The target is an NlpC/P60 domain-containing protein from Novosphingobium, possibly just one domain of it.

Target sequence: MTANTHEPEFAEAFAKAARWLVGVPFRLHGRDPRTGLDCVGVLASAGAAAGAAWTLPSGYALRHARVPDLDGLAAGLGFVPASGTARCGDVLALRPGPGQVHFAIATAGQRFVHAHAGLGRVVEGRLPESWPRLFHWRPARPRQSEG

Starting minibinder, 94 residues: GNEETRRRLRRQGRRLVREFRRENEGEALLKADRFLEDFERALGQEVPSEESIDDFEVAAWAFSEGFSPRIRRLYDPLMEEFWDLVDRVREENR

In silico complex, binder last:
Amino acid sequence: MTANTHEPEFAEAFAKAARWLVGVPFRLHGRDPRTGLDCVGVLASAGAAAGAAWTLPSGYALRHARVPDLDGLAAGLGFVPASGTARCGDVLALRPGPGQVHFAIATAGQRFVHAHAGLGRVVEGRLPESWPRLFHWRPARPRQSEG
Amino acid sequence: GNEETRRRLRRQGRRLVREFRRENEGEALLKADRFLEDFERALGQEVPSEESIDDFEVAAWAFSEGFSPRIRRLYDPLMEEFWDLVDRVREENR
């Protein structure tokens, strides 16, 4: 189902929901904030709290996906490509290493919410300089004829 | 074959951690040790289990956060070959 990212306040609600997840335990493949989340789980939980009804692939499927399919996935979720300074509600895709894809949700300035495997929990902070940034996506703006 | 690849990966994993230790100290070395332990455990299985791969993935994420460009140049080819091996042995045993 296509996400509700076209709502005027989605980006702020999404980032706020992401910040509410700070402190949730990290759990690979975790999708329930009560028991733990991985990076896809953070997207799913923040999205749901902001009113999105997304179906997201497993972390295993994302690990094996070739890079070209990620833009299609993002478009299906209601995001468009972006560049420059991250804005509230933007999503970055990062490559901590080969075969790995990690997602982070921008909140303010150069800070991001993401599931941090090393610390064992969801955090908000700057992203490691050593992680190449693959993609930058932004919630699509509201449709103009929605009246 | 696959055993020669495993032997090469073990050597290169040990080299990676050795080189990392030359640039790093403290708790970073504990992450390097856990990475190597989980890496070699997965390599020691003819077909790595999901549990071993999950453990290794977490350890690798934690280890990779502090890499210098020199360490990344050693890490990336190692990881590419490791994932190629895992994919190959899983396909062969489907």

The site is mostly loops. The target presents F26, L28 and H29 on one, a proline- and glycine-rich run from R95 to Q100 on another, and P128, S130, W131 and P132 on a third. It also contributes H102, the stretch from H114 to G118, and the helical residues R63 and H64. The binder starts with helices 3 and 4 against this surface. All structures and binding effects here are computed, not measured. Each variant is compared with the parent sequence, meaning the best design up to that point.

Combining E57F with D76L weakens predicted binding. In the parent, binder E57 on helix 3 lies against target L28 and forms a salt bridge with target R63, while binder D76 on helix 4 touches target P98. The variant cannot be placed reliably on the target. Losing the salt bridge is a plausible cause, but the two replacements cannot be separated, and neither is kept.

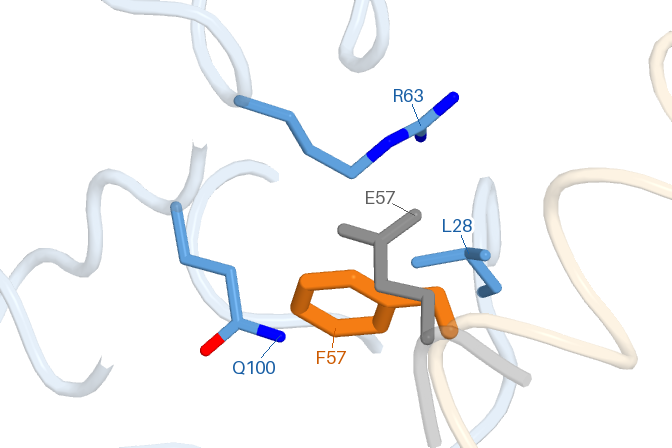
E57F with target L28, R63 and Q100, showing the old side chain in gray, the new one in orange and target residues in blue. Dashes in these pictures mark polar contacts in a single prediction; the text counts only contacts that most of the models share.

The outcome of D54V is a predicted loss of binding. Binder D54, on helix 3, rests against target L28 and hydrogen-bonds to target H29. With valine, no dependable bound arrangement emerges. Its side chain cannot hydrogen-bond, which may explain the loss, so aspartate stays.

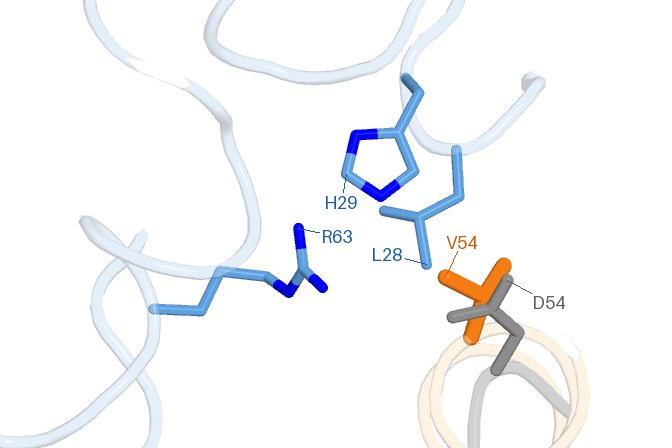
D54V beside target L28, H29 and R63.

With K31H, predicted affinity improves. The lysine on binder helix 2 has no consistent target contact, whereas histidine sits against target G118. Binder S64 also gains a hydrogen bond to target W131. Glycine leaves its backbone accessible, and a compact ring probably settles there more readily than a flexible lysine. K31H joins the parent sequence.

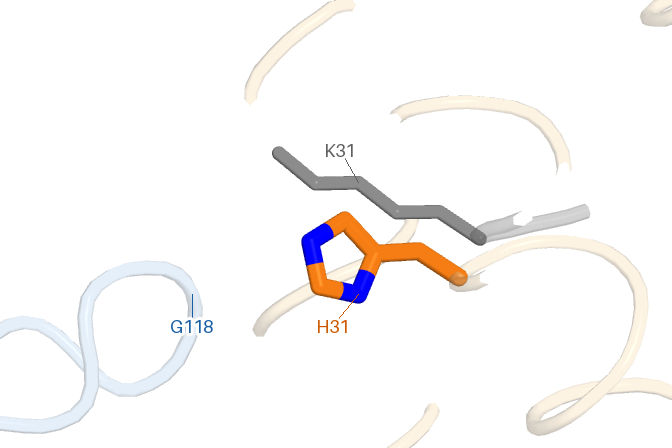
K31H beside target G118.

In the E65Y variant, modelled binding is about as strong as in the parent. Binder E65, on helix 3, contacts target H116, P128 and W131, with a hydrogen bond to H116 and a backbone hydrogen bond to target S130. Tyrosine keeps the packing and adds target H114, but loses those bonds. Binder S64 also loses its backbone bond to target S130, while binder Y75 gains a hydrogen bond to target Q100. The changes seem to cancel, and the parent keeps glutamate.

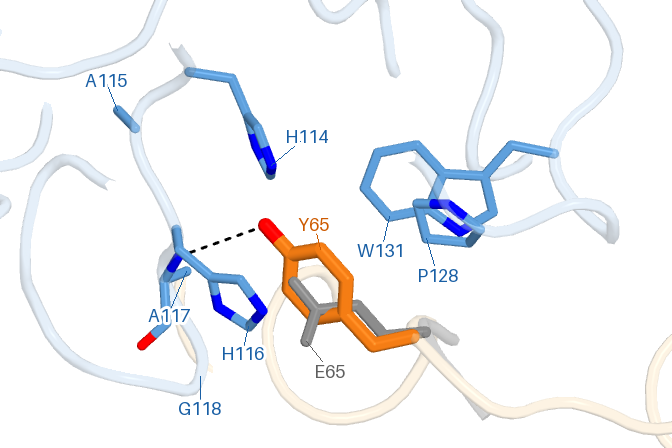
E65Y among target H114 to G118, P128 and W131.

The R90V replacement is essentially neutral for predicted affinity. Binder R90, on helix 4, only grazes target Y60, and valine makes no lasting contact. There is apparently little to lose here, and the parent is unchanged.

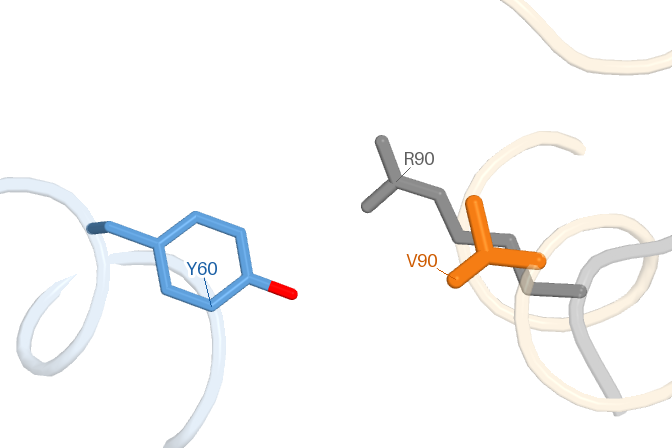
R90V near target Y60.

Computationally, the binder carrying I53W and D76M binds less well than the parent. Binder position 53, on helix 3, only brushes target R63 with either side chain, while methionine at 76 adds target G97 to the existing P98 contact. Elsewhere, gains include a salt bridge from binder E50 to target R63. However, binder S64 loses its hydrogen bonds to target S130 and W131, and binder E65 leaves target P128. Those losses may outweigh the gains, though neither replacement can be blamed individually. Both are dropped.

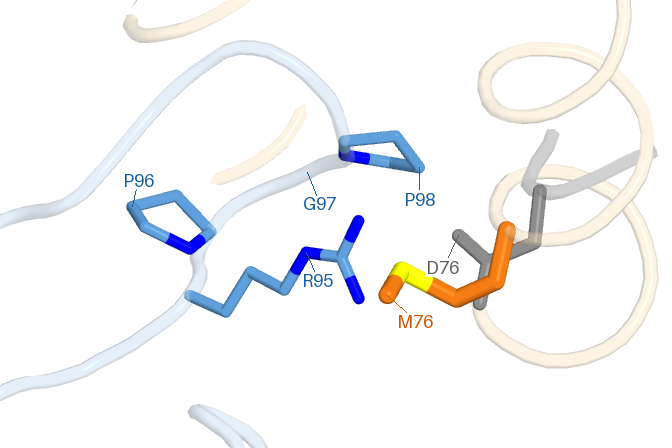
D76M alongside target R95, P96, G97 and P98.

R72V greatly weakens predicted binding. From helix 4, binder R72 hydrogen-bonds to the backbones of target P96 and S130 and lies against target P132, linking two loops. Valine has neither the reach nor the hydrogen-bond donors for this, which probably explains why the variant has no convincing docked position. Arginine stays.

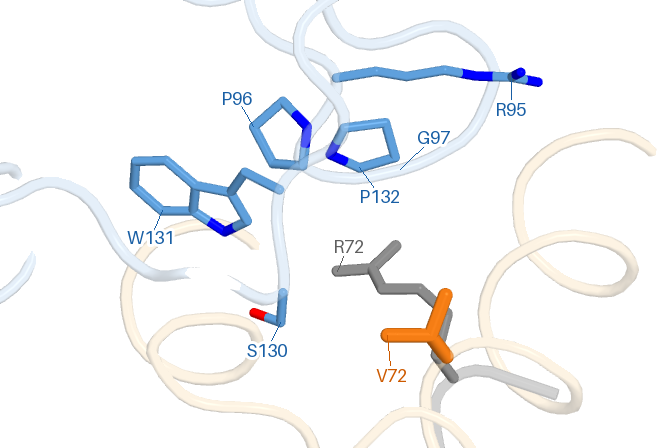
R72V with target R95 to G97 and S130 to P132.

The outcome of E65A is a loss of computed binding. Alanine retains the contacts with target P128 and W131 and the backbone bond to target S130, but gives up both packing and hydrogen bonding with target H116. Binder W61 picks up target H114 and H116 while losing F26. Since tyrosine is tolerated, position 65 may need enough side chain to reach target H116. Alanine is not kept.

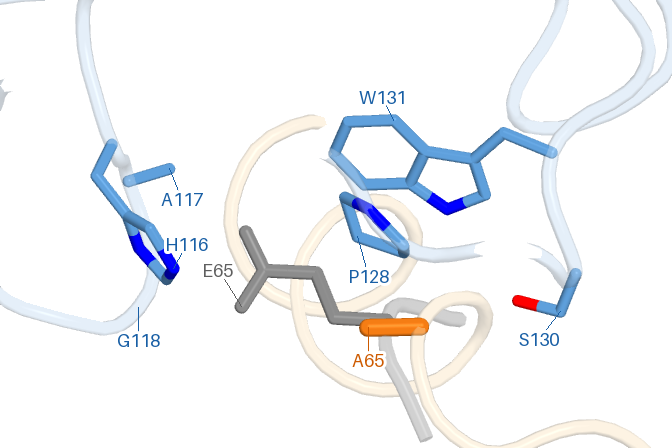
E65A with target H116 to G118, P128, S130 and W131.

With D54Q, predicted affinity worsens. Glutamine touches target L28 and H29 but lacks aspartate's hydrogen bond to H29. Among other shifts, binder V58 loses contact with target L28. Taken with the valine result, this suggests that the short carboxylate suits this spot and polarity alone is not enough. D54 remains.

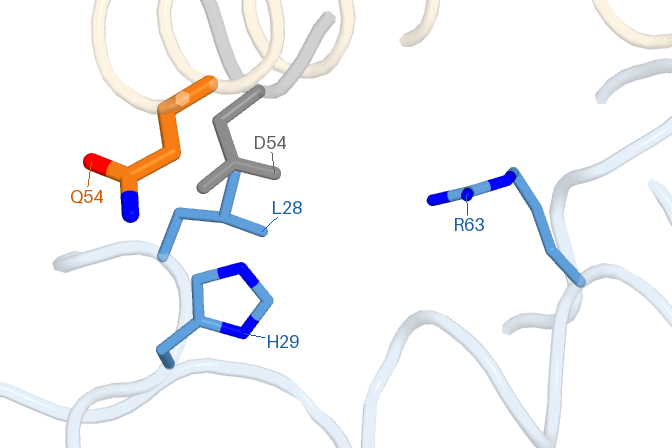
D54Q beside target L28, H29 and R63.

In the V58I variant, binding is expected to be about as strong as in the parent. On binder helix 3, either side chain nestles against target F26 and L28. This hydrophobic patch seems to accommodate the extra carbon without rewarding it, so valine stays.

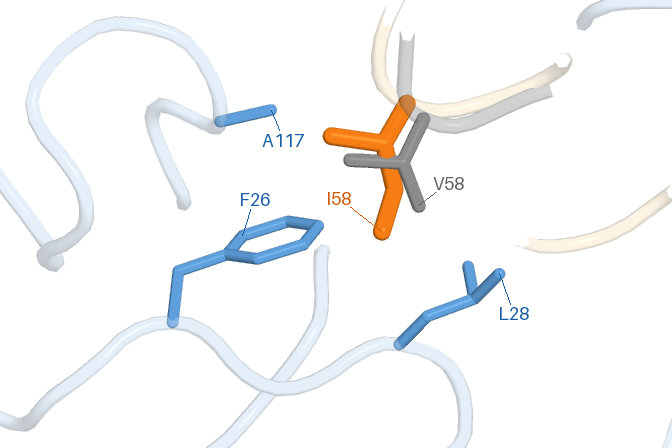
V58I with target F26, L28 and A117.

The double replacement W61M and E65Y enhances predicted affinity. Binder W61, on helix 3, contacts target F26, C39, P96, H102, A117 and W131, of which methionine keeps P96, A117 and W131. Tyrosine again trades glutamate's hydrogen bonds for packing against target H114. Because E65Y alone is neutral, the gain appears to need W61M, either by itself or together with tyrosine. Flexible methionine might fit more comfortably a helical turn from the new ring, but the contacts alone do not explain the gain. Both enter the parent sequence.

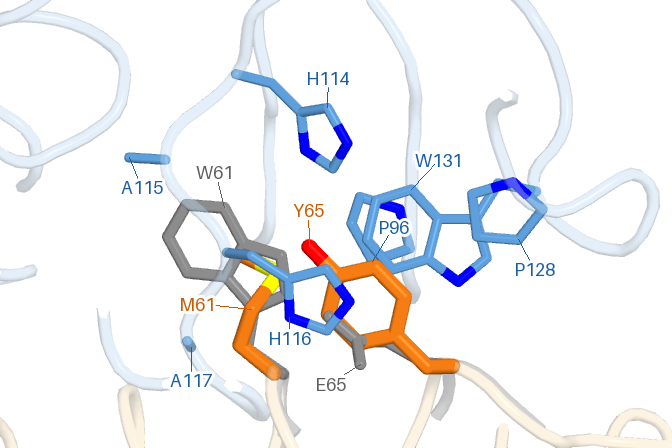
W61M and E65Y with target P96, H114 to A117, P128 and W131.

Computationally, the binder carrying R72N binds far less well than the parent. Arginine's hydrogen bonds to the backbones of target P96 and S130 give way to a glancing contact with S130. Asparagine can donate hydrogen bonds but, like valine, is presumably too short to span these loops. R72 is retained.

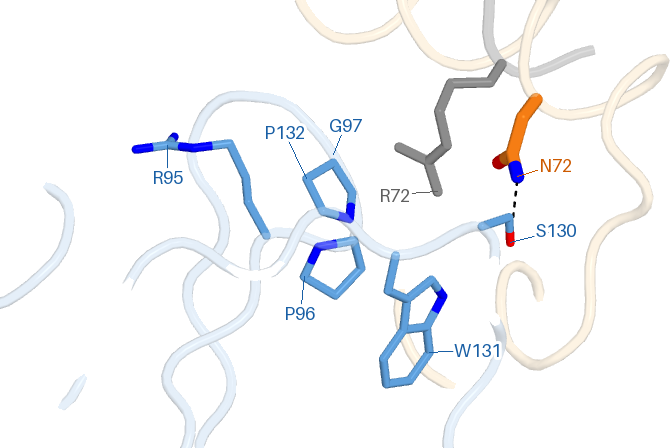
R72N with target R95 to G97 and S130 to P132.

E80D leaves predicted binding about the same. Binder E80, on helix 4, forms a salt bridge with target R95 and touches target P98. The shorter aspartate keeps only the proline contact, suggesting that this salt bridge contributes little. The parent keeps glutamate.

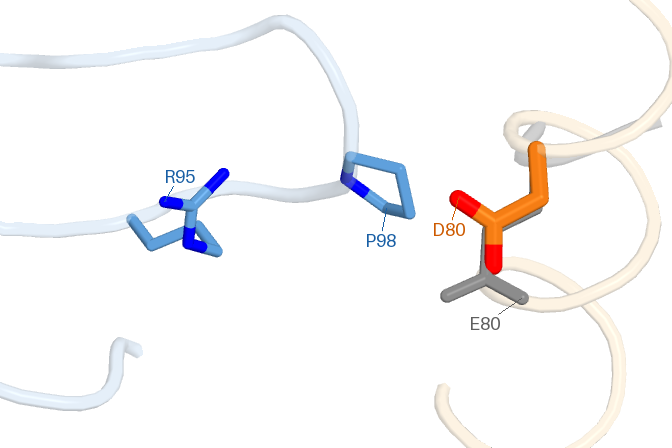
E80D near target R95 and P98.

The outcome of S64E with Y65Q is a large predicted loss of binding. In the parent, binder S64 on helix 3 makes a backbone hydrogen bond to target W131, and binder Y65 fits against target H114, H116, P128 and W131. The variant yields no trustworthy complex. A larger, charged residue at 64 may crowd the interface, and glutamine removes the aromatic surface at 65, but their separate effects are unknown. Neither is kept.

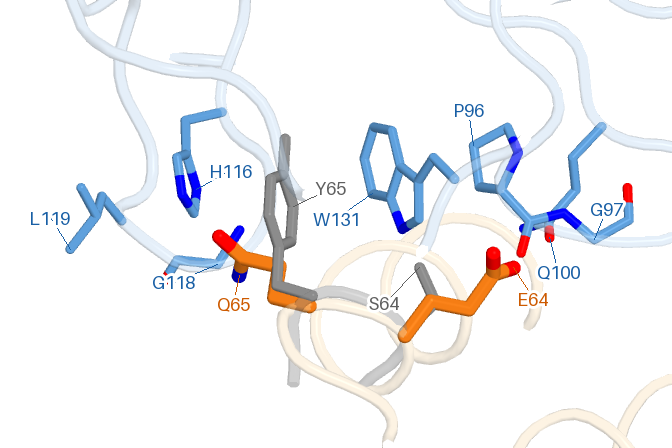
S64E and Y65Q laid onto the parent's pose, with target P96, G97, Q100, H116, G118, L119 and W131.

With D76W, predicted affinity improves. Aspartate touches only target P98, whereas tryptophan covers target R95, G97 and P98. Binder M61 shifts from target A117 and W131 to Q100 and H102, and binder W83 gains contact with target G99. The broad indole ring plausibly suits the exposed backbone and proline of this loop. Leucine and methionine at 76 appear only alongside other replacements, so they do not show whether a smaller hydrophobic residue would serve. D76W is carried forward.

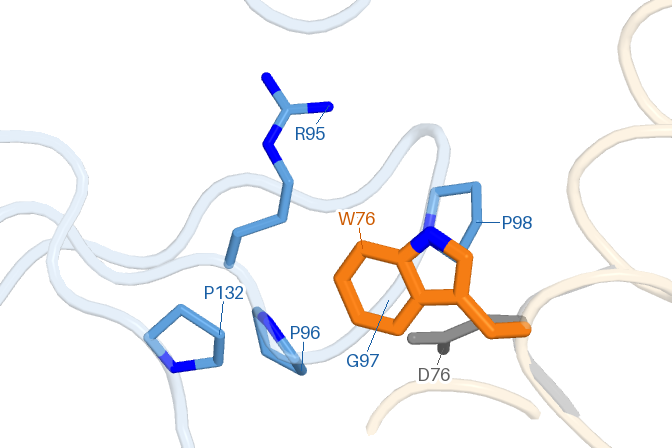
D76W alongside target R95 to P98 and P132.

The best design overall carries K31H, W61M, E65Y and D76W. It is predicted to bind far better than the start, and its interface is modelled with confidence.

Final sequence: GNEETRRRLRRQGRRLVREFRRENEGEALLHADRFLEDFERALGQEVPSEESIDDFEVAAMAFSYGFSPRIRRLYWPLMEEFWDLVDRVREENR

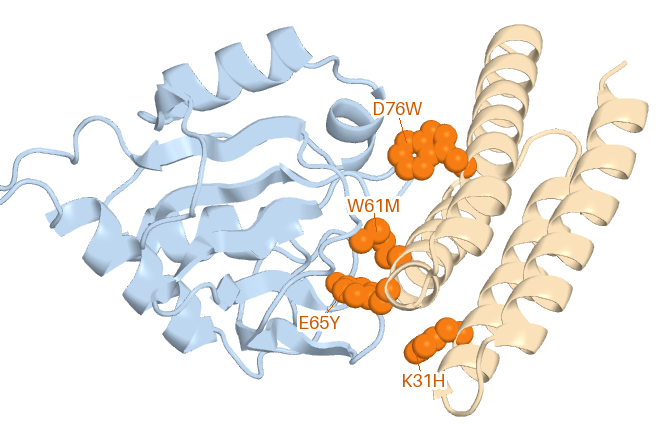
The whole final complex, with the target in pale blue, the binder in pale orange and side chains that differ from the start as orange spheres.

For this target, the predictions favor well-placed polar anchors combined with ring-rich packing. The clearest anchors on the binder are R72, which reaches the target backbone at P96, and D54, which hydrogen-bonds to target H29. For packing, they favor histidine at binder position 31 against target G118, tryptophan at 76 over the target loop around P98, and methionine at 61 paired with tyrosine at 65. Either valine or isoleucine at 58 serves against target F26 and L28. Binder E57, Y75, M79, W83 and D87 also line the modelled interface, though none is tested alone.

The predictions argue against shortening binder R72, replacing D54 with valine or glutamine, trimming position 65 to alanine, or using the pairs S64E with Y65Q, E57F with D76L, and I53W with D76M. Binder positions 80 and 90 look more forgiving, at least for the replacements tried.